Side-chain swaps in a nanobody against a NifU-like protein

The site on this NifU-like protein from Actinomycetes poses a mixed chemical problem. Its mostly helical surface sets hydrophobic side chains among acidic and basic ones, so a binder has to cover greasy patches without burying charges unpaired. The binder here is a 118-residue nanobody. All structures and binding effects below are computed, not measured.

Target sequence: MGSVAEELVAQFDTMVRRDGGAVRLVSEGPDRIEVAYRPGSAGPDCSDDVCVLPQNELATLMAETLGRRSPGTELVVTVAP

Starting nanobody: QVQLVETGGGLVQAGGSLRLSCATSGFFFRYTTMGWYRQAPGKERELVASISSDGSTNYADSVKGRFTISRDNAKNTISLEMNSLKPDDTAVYYCNIWLEFIGEPLNWGQGTQVTVSS

Computed backbone of the complex, before any changes:
């Protein structure tokens, strides 16, 4: 049974792998979770960066989910290879 | 804050038609299942129709053959075409959005009233 952070990261990693992206857990503290996001590339139905999930949208989606599961925990999302 | 905007409700005579629309923004739409739920006074909210990211649809038995859900990925919109409306279809209709592989909804719309008079 994983922590809230591990479950959150695993779910969003699964989501962005559809585009070849990845999410990994960088650190987990009592009130703060840090994750790294490697954006994917455009899929066959996309012609440019429009179909790549931007970091700010990923952060918004993850923060909203985290807020329901662990209210008061901050989320930091950084872009990393 | 994922935002959902529902439009298209109103008053219609039995046997008539309405088209509901629900729009969102952002680049996450391709990861989502979206759907319509309805709630009549004194009743529980029930699923009406849903459509997955790949276009697969699901309908409540009570609306099959009368309602059609569709999605437009270019506009981040789903629609519900409601035909052969009955007074029993009177309810507030809510748009809802889930990320696939996430076991809880991201958000609900504010609701739009559909009233079908006999």
């Amino acid at each position: 049974m994983g922590s809230v952070a591990e479950e959150l990261v695993a779910q969003f990693d699964t989501m962005v792998r559809r585009d070849g992206g990845a999410v990994r857990l960088v650190s987990e503290g009592p009130d703060r979770i840090e994750v790294a996001y490697r954006p994917g590339s455009a899929g066959p139905d996309c012609s440019d960066d429009v179909c790549v999930l931007p970091q700010n949208e990923l952060a918004t989606l993850m923060a909203e989910t985290l807020g329901r599961r662990s209210p008061g925990t901050e989320l930091v999302v950084t872009v990393a290879p | 804050q994922v935002q959902l905007v529902e439009t298209g409700g109103g008053l219609v005579q039995a046997g008539g038609s309405l088209r509901l629309s629900c729009a969102t923004s952002g680049f996450f739409f391709r990861y989502t299942t979206m759907g319509w739920y309805r709630q009549a006074p004194g009743k529980e909210r029930e699923l009406v129709a849903s459509i997955s990211s790949d276009g697969s649809t699901n309908y409540a038995d009570s609306v099959k053959g009368r309602f059609t859900i569709s999605r437009d990925n270019a506009k981040n919109t789903i629609s519900l075409e409601m035909n052969s409306l009955k007074p029993d279809d009177t309810a507030v209709y809510y748009c809802n959005i889930w990320l696939e592989f996430i076991g809880e909804p991201l958000n609900w719309g504010q609701g739009t009233q559909v009233t079908v008079s006999s």

Numbering is sequential along each chain, not an antibody scheme. Every swap is in the binder, whose binding loops are CDR1, CDR2 and CDR3.

1. Phe27→Val in CDR1 comes with Ile102→Leu in CDR3. Phe27 lies against target Val50, Leu53, Pro54 and Glu57, its backbone hydrogen-bonded to Glu57, while Ile102 touches target Gln11 and Phe12. The mutant is predicted to bind less avidly than the starting design, which stays. Leu102 keeps its partners and adds target Thr65, but Val27 only grazes Glu57. Valine may be too short to span this patch.

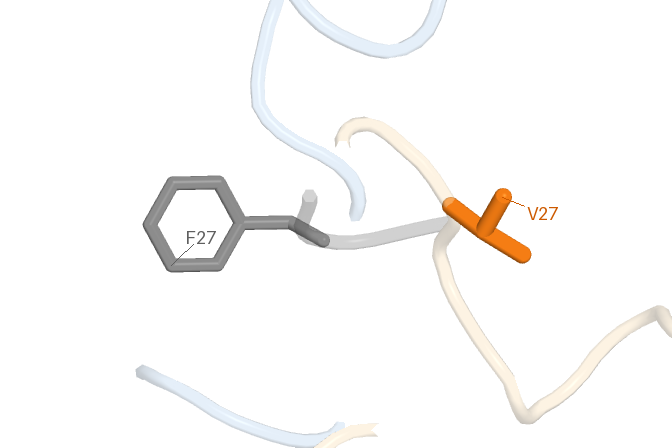
Phe27→Val, with the old binder laid onto the new pose, the old side chain gray and the new one orange; target residues, blue in close-ups, are too distant to draw. The close-ups each come from a single predicted structure, whose polar contacts are dashed; the discussion ignores those that don't recur across predictions.

2. Phe27→Met alone replaces the same ring over target Val50, Leu53, Pro54 and Glu57. Modelled association seems to improve, making this the best design so far. Met27 retains all but Val50. Binder Phe101 moves from target Thr14 and Arg18 to Gln11 and Phe12, and binder Glu100 loses its salt bridge to Arg18. A flexible side chain may let the loops settle differently.

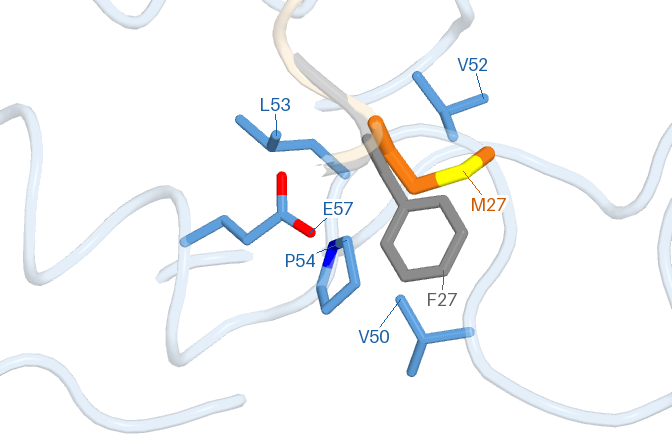
Phe27→Met beside target Val50, Leu53, Pro54 and Glu57.

3. Let's talk about Gly26→Gln with Arg30→Pro, both in CDR1. Gly26 brushes target Glu57, and the Arg30 backbone currently hydrogen-bonds to target Arg18. The pair hurts predicted binding and is dropped. Gln26 still only brushes Glu57, and Pro30 has no lasting partner. Losing arginine or stiffening the loop could be responsible.

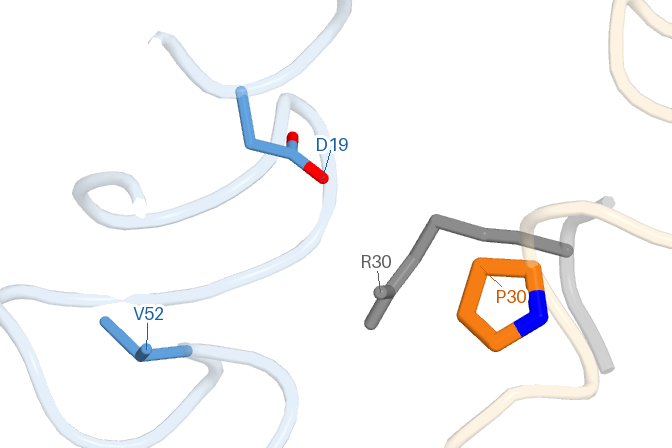
Arg30→Pro near target Asp19 and Val52.

4. Met27→His is paired with Trp98→Arg in CDR3. Met27 touches target Leu53, Pro54 and Glu57, whereas Trp98 has no persistent target contact. The mutant is expected to bind more avidly than the best design so far, and both swaps carry forward. His27 keeps methionine's contacts, reaches target Val50, and adds hydrogen bonds to Glu57 and the Val50 backbone. A ring that both packs and hydrogen-bonds plausibly suits this partly acidic patch. Arg98 finds no steady partner, though an indirect contribution remains possible.

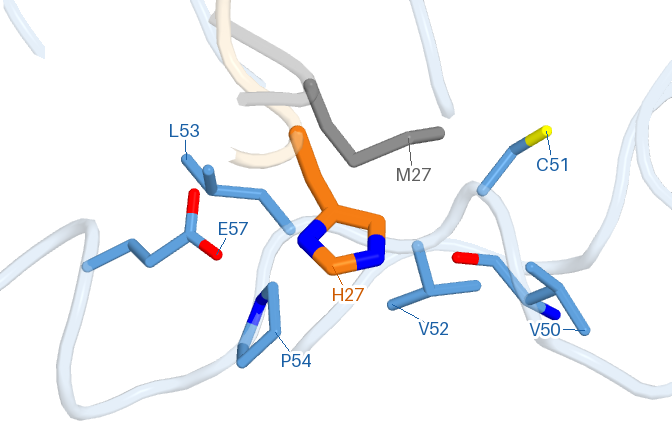
Met27→His beside target Val50, Leu53, Pro54 and Glu57.

5. Phe28→Tyr in CDR1 comes with Ile102→Asp. Phe28 rests on target Leu61, and Ile102 now rests on target Thr65. Computed association seems to improve, and this mutant becomes the best design so far. Tyr28 stays on Leu61, which binder Leu99 also regains, while Asp102 forms salt bridges with target Arg68 and Arg69. Charge pairing is the likelier explanation, although neither swap is tested alone.

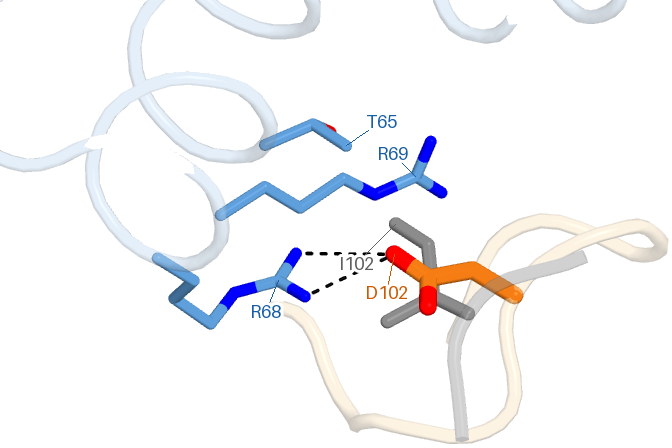
Ile102→Asp beside target Thr65, Arg68 and Arg69.

6. Consider His27→Tyr with Tyr31→Leu in CDR1. His27 touches target Leu53 and Pro54 and hydrogen-bonds to Glu57; Tyr31 covers target Met15 and Leu53 and hydrogen-bonds to Asp19. The pair badly hurts predicted binding and is discarded. Tyr27 touches Pro54 and Glu57, and Leu31 touches Met15 and target Arg18, but neither keeps its hydrogen bonding or reaches Leu53. Depriving both target acids of these partners is probably costly.

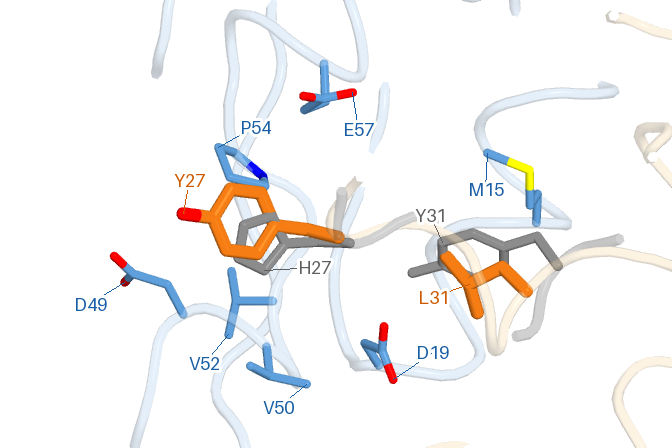
His27→Tyr and Tyr31→Leu among target Met15, Asp19, Pro54 and Glu57.

7. Ser56→Thr in CDR2 and Gly103→Asp in CDR3 replace residues with no sustained target contact. The mutant is predicted to bind about as avidly as the best design so far and is not adopted. Neither new side chain engages the target, which probably explains the indifference.

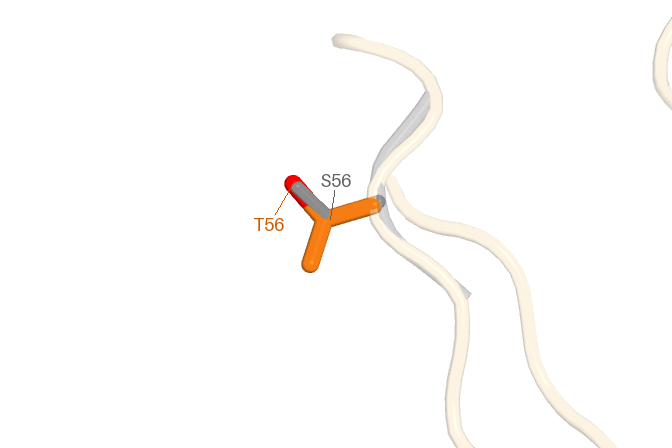
Ser56→Thr, with no target residue near enough to draw.

8. Asp54→Gly in CDR2 accompanies Gly103→Asp, and again neither old residue has a regular target partner. Modelled association seems to hold, and the best design so far is unchanged. Both positions remain unengaged. An extra acid next to binder Asp102 apparently offers little without a target charge to pair with.

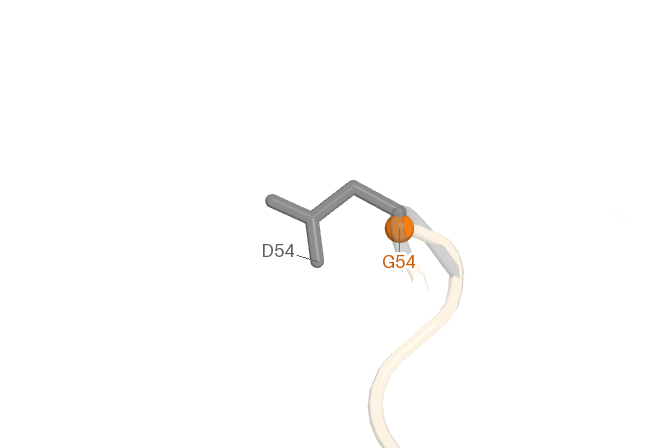
Asp54→Gly, with no target residue within drawing range.

9. Let's talk about Leu99→Phe with Leu106→Tyr in CDR3. Leu99 sits against target Phe12, Met15 and Leu61, and Leu106 also touches Leu61. Predicted binding suffers greatly, so both leucines stay. Tyr106 gains packing and hydrogen bonds with target Glu64 and Arg68, yet Phe99 loses Phe12, and binder Asp102 loses its bridge to Arg68. The larger rings may push the loop out of a snug fit.

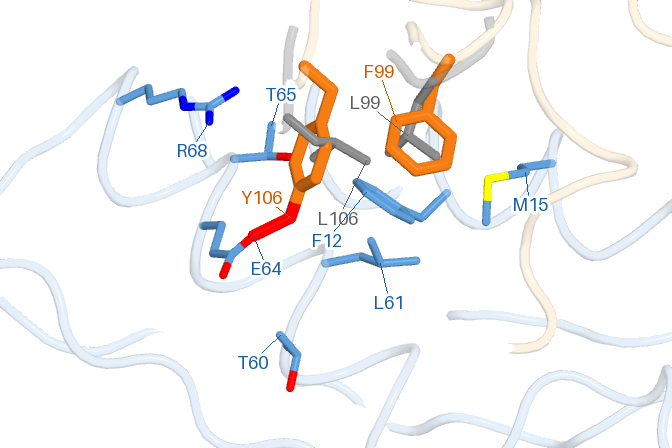
Leu99→Phe and Leu106→Tyr among target Phe12, Met15, Leu61, Glu64 and Arg68.

10. His27→Phe and Leu106→Phe replace a hydrogen-bond partner of target Glu57 and a neighbour of target Leu61, respectively. The mutant is expected to bind far less avidly than the best design so far and is dropped. Phe106 keeps Leu61 and adds target Glu64, but Phe27 touches only target Val50. Phenylalanine lacks histidine's ring nitrogens, so losing Glu57 is a likely contributor.

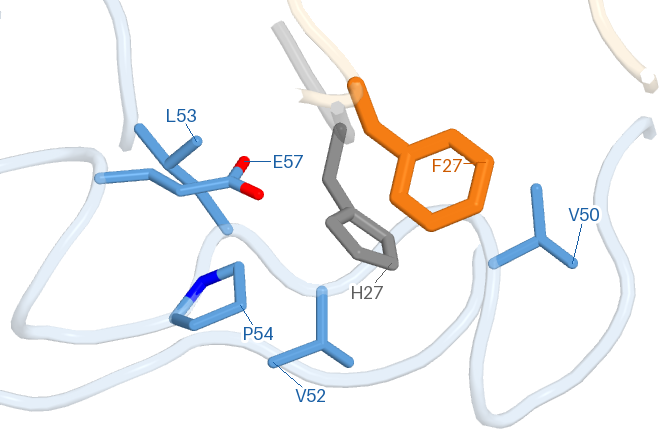
His27→Phe near target Val50, Leu53, Pro54 and Glu57.

11. Tyr28→Lys comes with Phe101→Tyr in CDR3. Tyr28 leans on target Leu61, and Phe101 on target Gln11, Phe12 and Met15. Computed association seems to deteriorate sharply, and neither swap is kept. The binder cannot be placed reliably, so contacts offer no explanation. Added polarity against two largely hydrophobic patches is one possibility.

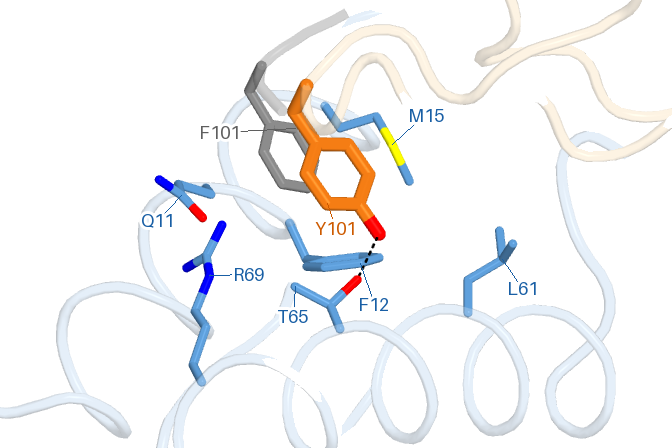
Phe101→Tyr with target Gln11, Phe12, Met15 and Leu61.

12. Take His27→Phe with Asp102→Leu. His27 hydrogen-bonds to target Glu57, and Asp102 pairs with target Arg68 and Arg69. The swaps severely hurt predicted binding and are discarded. Phe27 covers target Val50, Leu53, Pro54 and Glu57 without hydrogen bonds, while Leu102 merely skims target Thr65 and the arginines. Hydrophobic contact appears a poor substitute for these polar interactions.

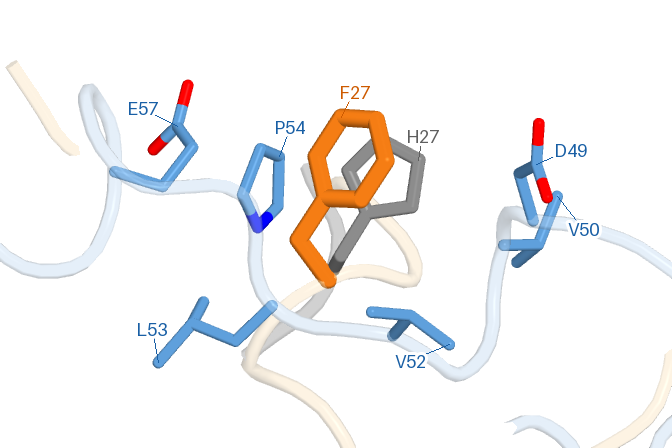
His27→Phe with target Asp49, Val50, Leu53, Pro54 and Glu57.

13. Gly26→Pro is paired with Tyr31→Asp. Gly26 grazes target Glu57, while Tyr31 touches target Met15 and Leu53 and hydrogen-bonds to Asp19. The mutant is predicted to bind much less avidly than the best design so far and is set aside. Pro26 rests on Glu57, and Asp31 keeps Met15 and forms a salt bridge with target Arg18. However, the Asp19 bond disappears, and binder His27 loses target Leu53, Pro54 and its side-chain bond to Glu57. A rearranged CDR1 probably outweighs the new bridge.

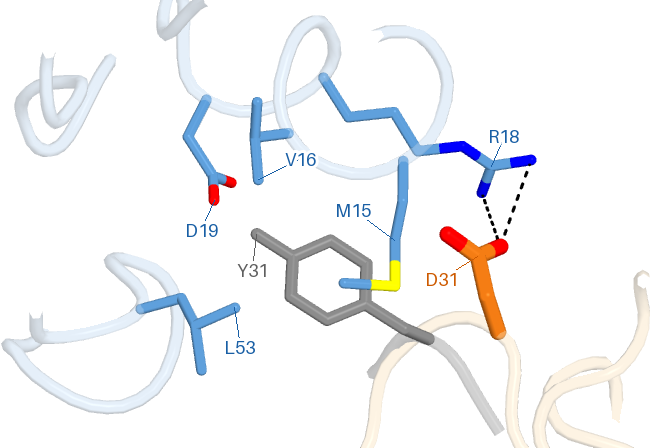
Tyr31→Asp among target Met15, Arg18, Asp19 and Leu53.

14. Arg30→Phe comes with Asp102→His. Arg30 now forms a salt bridge with target Asp19 and lies against target Cys51, hydrogen-bonding to its backbone; Asp102 bridges target Arg68 and Arg69. Modelled association seems to deteriorate steeply, so neither swap carries forward. Phe30 makes only a backbone hydrogen bond to target Arg18, and His102 touches and hydrogen-bonds to target Thr65. Losing salt bridges in both loops is the likely cost.

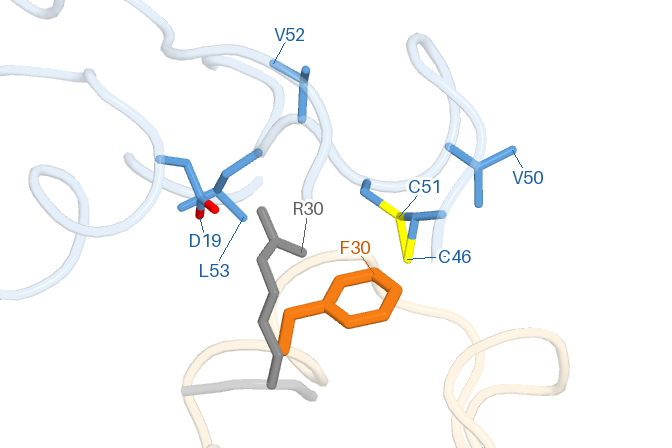
Arg30→Phe near target Asp19, Cys51 and Leu53.

15. Let's talk about Arg30→Lys with Phe101→Tyr. Arg30 holds target Asp19 and Cys51, and Phe101 covers target Gln11, Phe12 and Met15. The pair greatly hurts predicted binding and is dropped. Lys30 keeps the Asp19 bridge and gains a backbone bond to target Arg18 but loses Cys51, while Tyr101 has no stable contact. Charge alone may not replace arginine's branched hydrogen-bonding group, or the added hydroxyl may dislodge the ring.

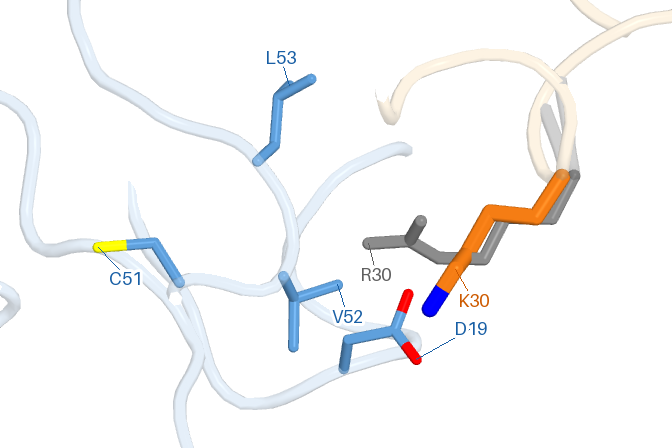
Arg30→Lys beside target Asp19, Cys51, Val52 and Leu53.

16. Gly26→Phe accompanies Phe101→Leu. Gly26 lightly touches target Glu57, and Phe101 lies on target Gln11, Phe12 and Met15. The mutant is expected to bind far less avidly than the best design so far and is not kept. No trustworthy arrangement of the complex emerges, so contacts cannot distinguish the effect of added bulk from that of the missing ring.

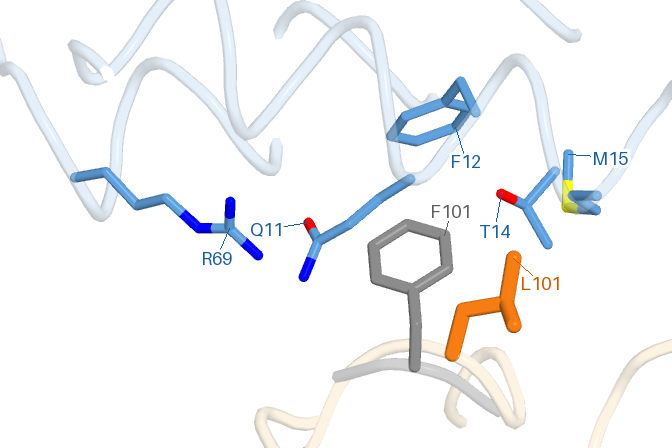
Phe101→Leu with target Gln11, Phe12, Thr14 and Met15.

The best design overall is mutant 5, carrying Phe27→His, Phe28→Tyr, Trp98→Arg and Ile102→Asp. It is predicted to bind far better than the start, with moderate confidence in its modelled interface.

Final sequence: QVQLVETGGGLVQAGGSLRLSCATSGHYFRYTTMGWYRQAPGKERELVASISSDGSTNYADSVKGRFTISRDNAKNTISLEMNSLKPDDTAVYYCNIRLEFDGEPLNWGQGTQVTVSS

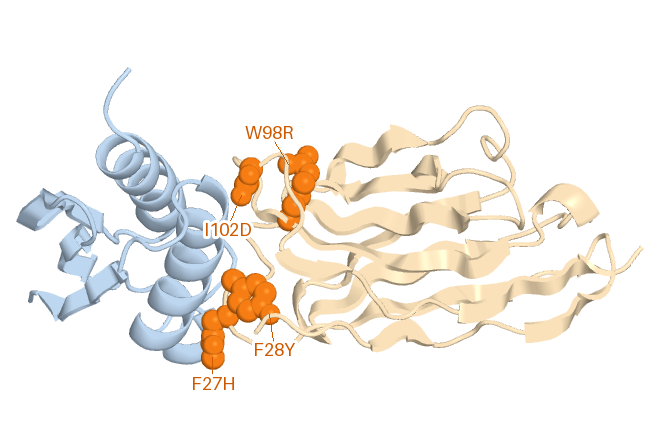
The final complex, with the target pale blue, the binder pale orange and side chains that differ from the start as orange spheres.

The predictions favor a binder that combines hydrophobic packing with matched polar partners. In CDR3, Leu99, Phe101 and Leu106 together cover target Phe12, Met15 and Leu61, helped by an aromatic ring at CDR1 position 28. An acid at binder position 102 pairs with target Arg68 and Arg69, and binder Glu104 lies against Arg68. In CDR1, they favor histidine at 27 for target Glu57, arginine at 30 for target Asp19 and Cys51, and tyrosine at 31 for target Met15, Leu53 and Asp19.

They disfavor removing those hydrogen bonds and salt bridges, enlarging the CDR3 leucines to aromatics, or replacing binder Phe101 or Gly26, although each warning rests on paired swaps. The swaps tried at binder positions 54, 56 and 103, which do not engage the target, bring no predicted gain.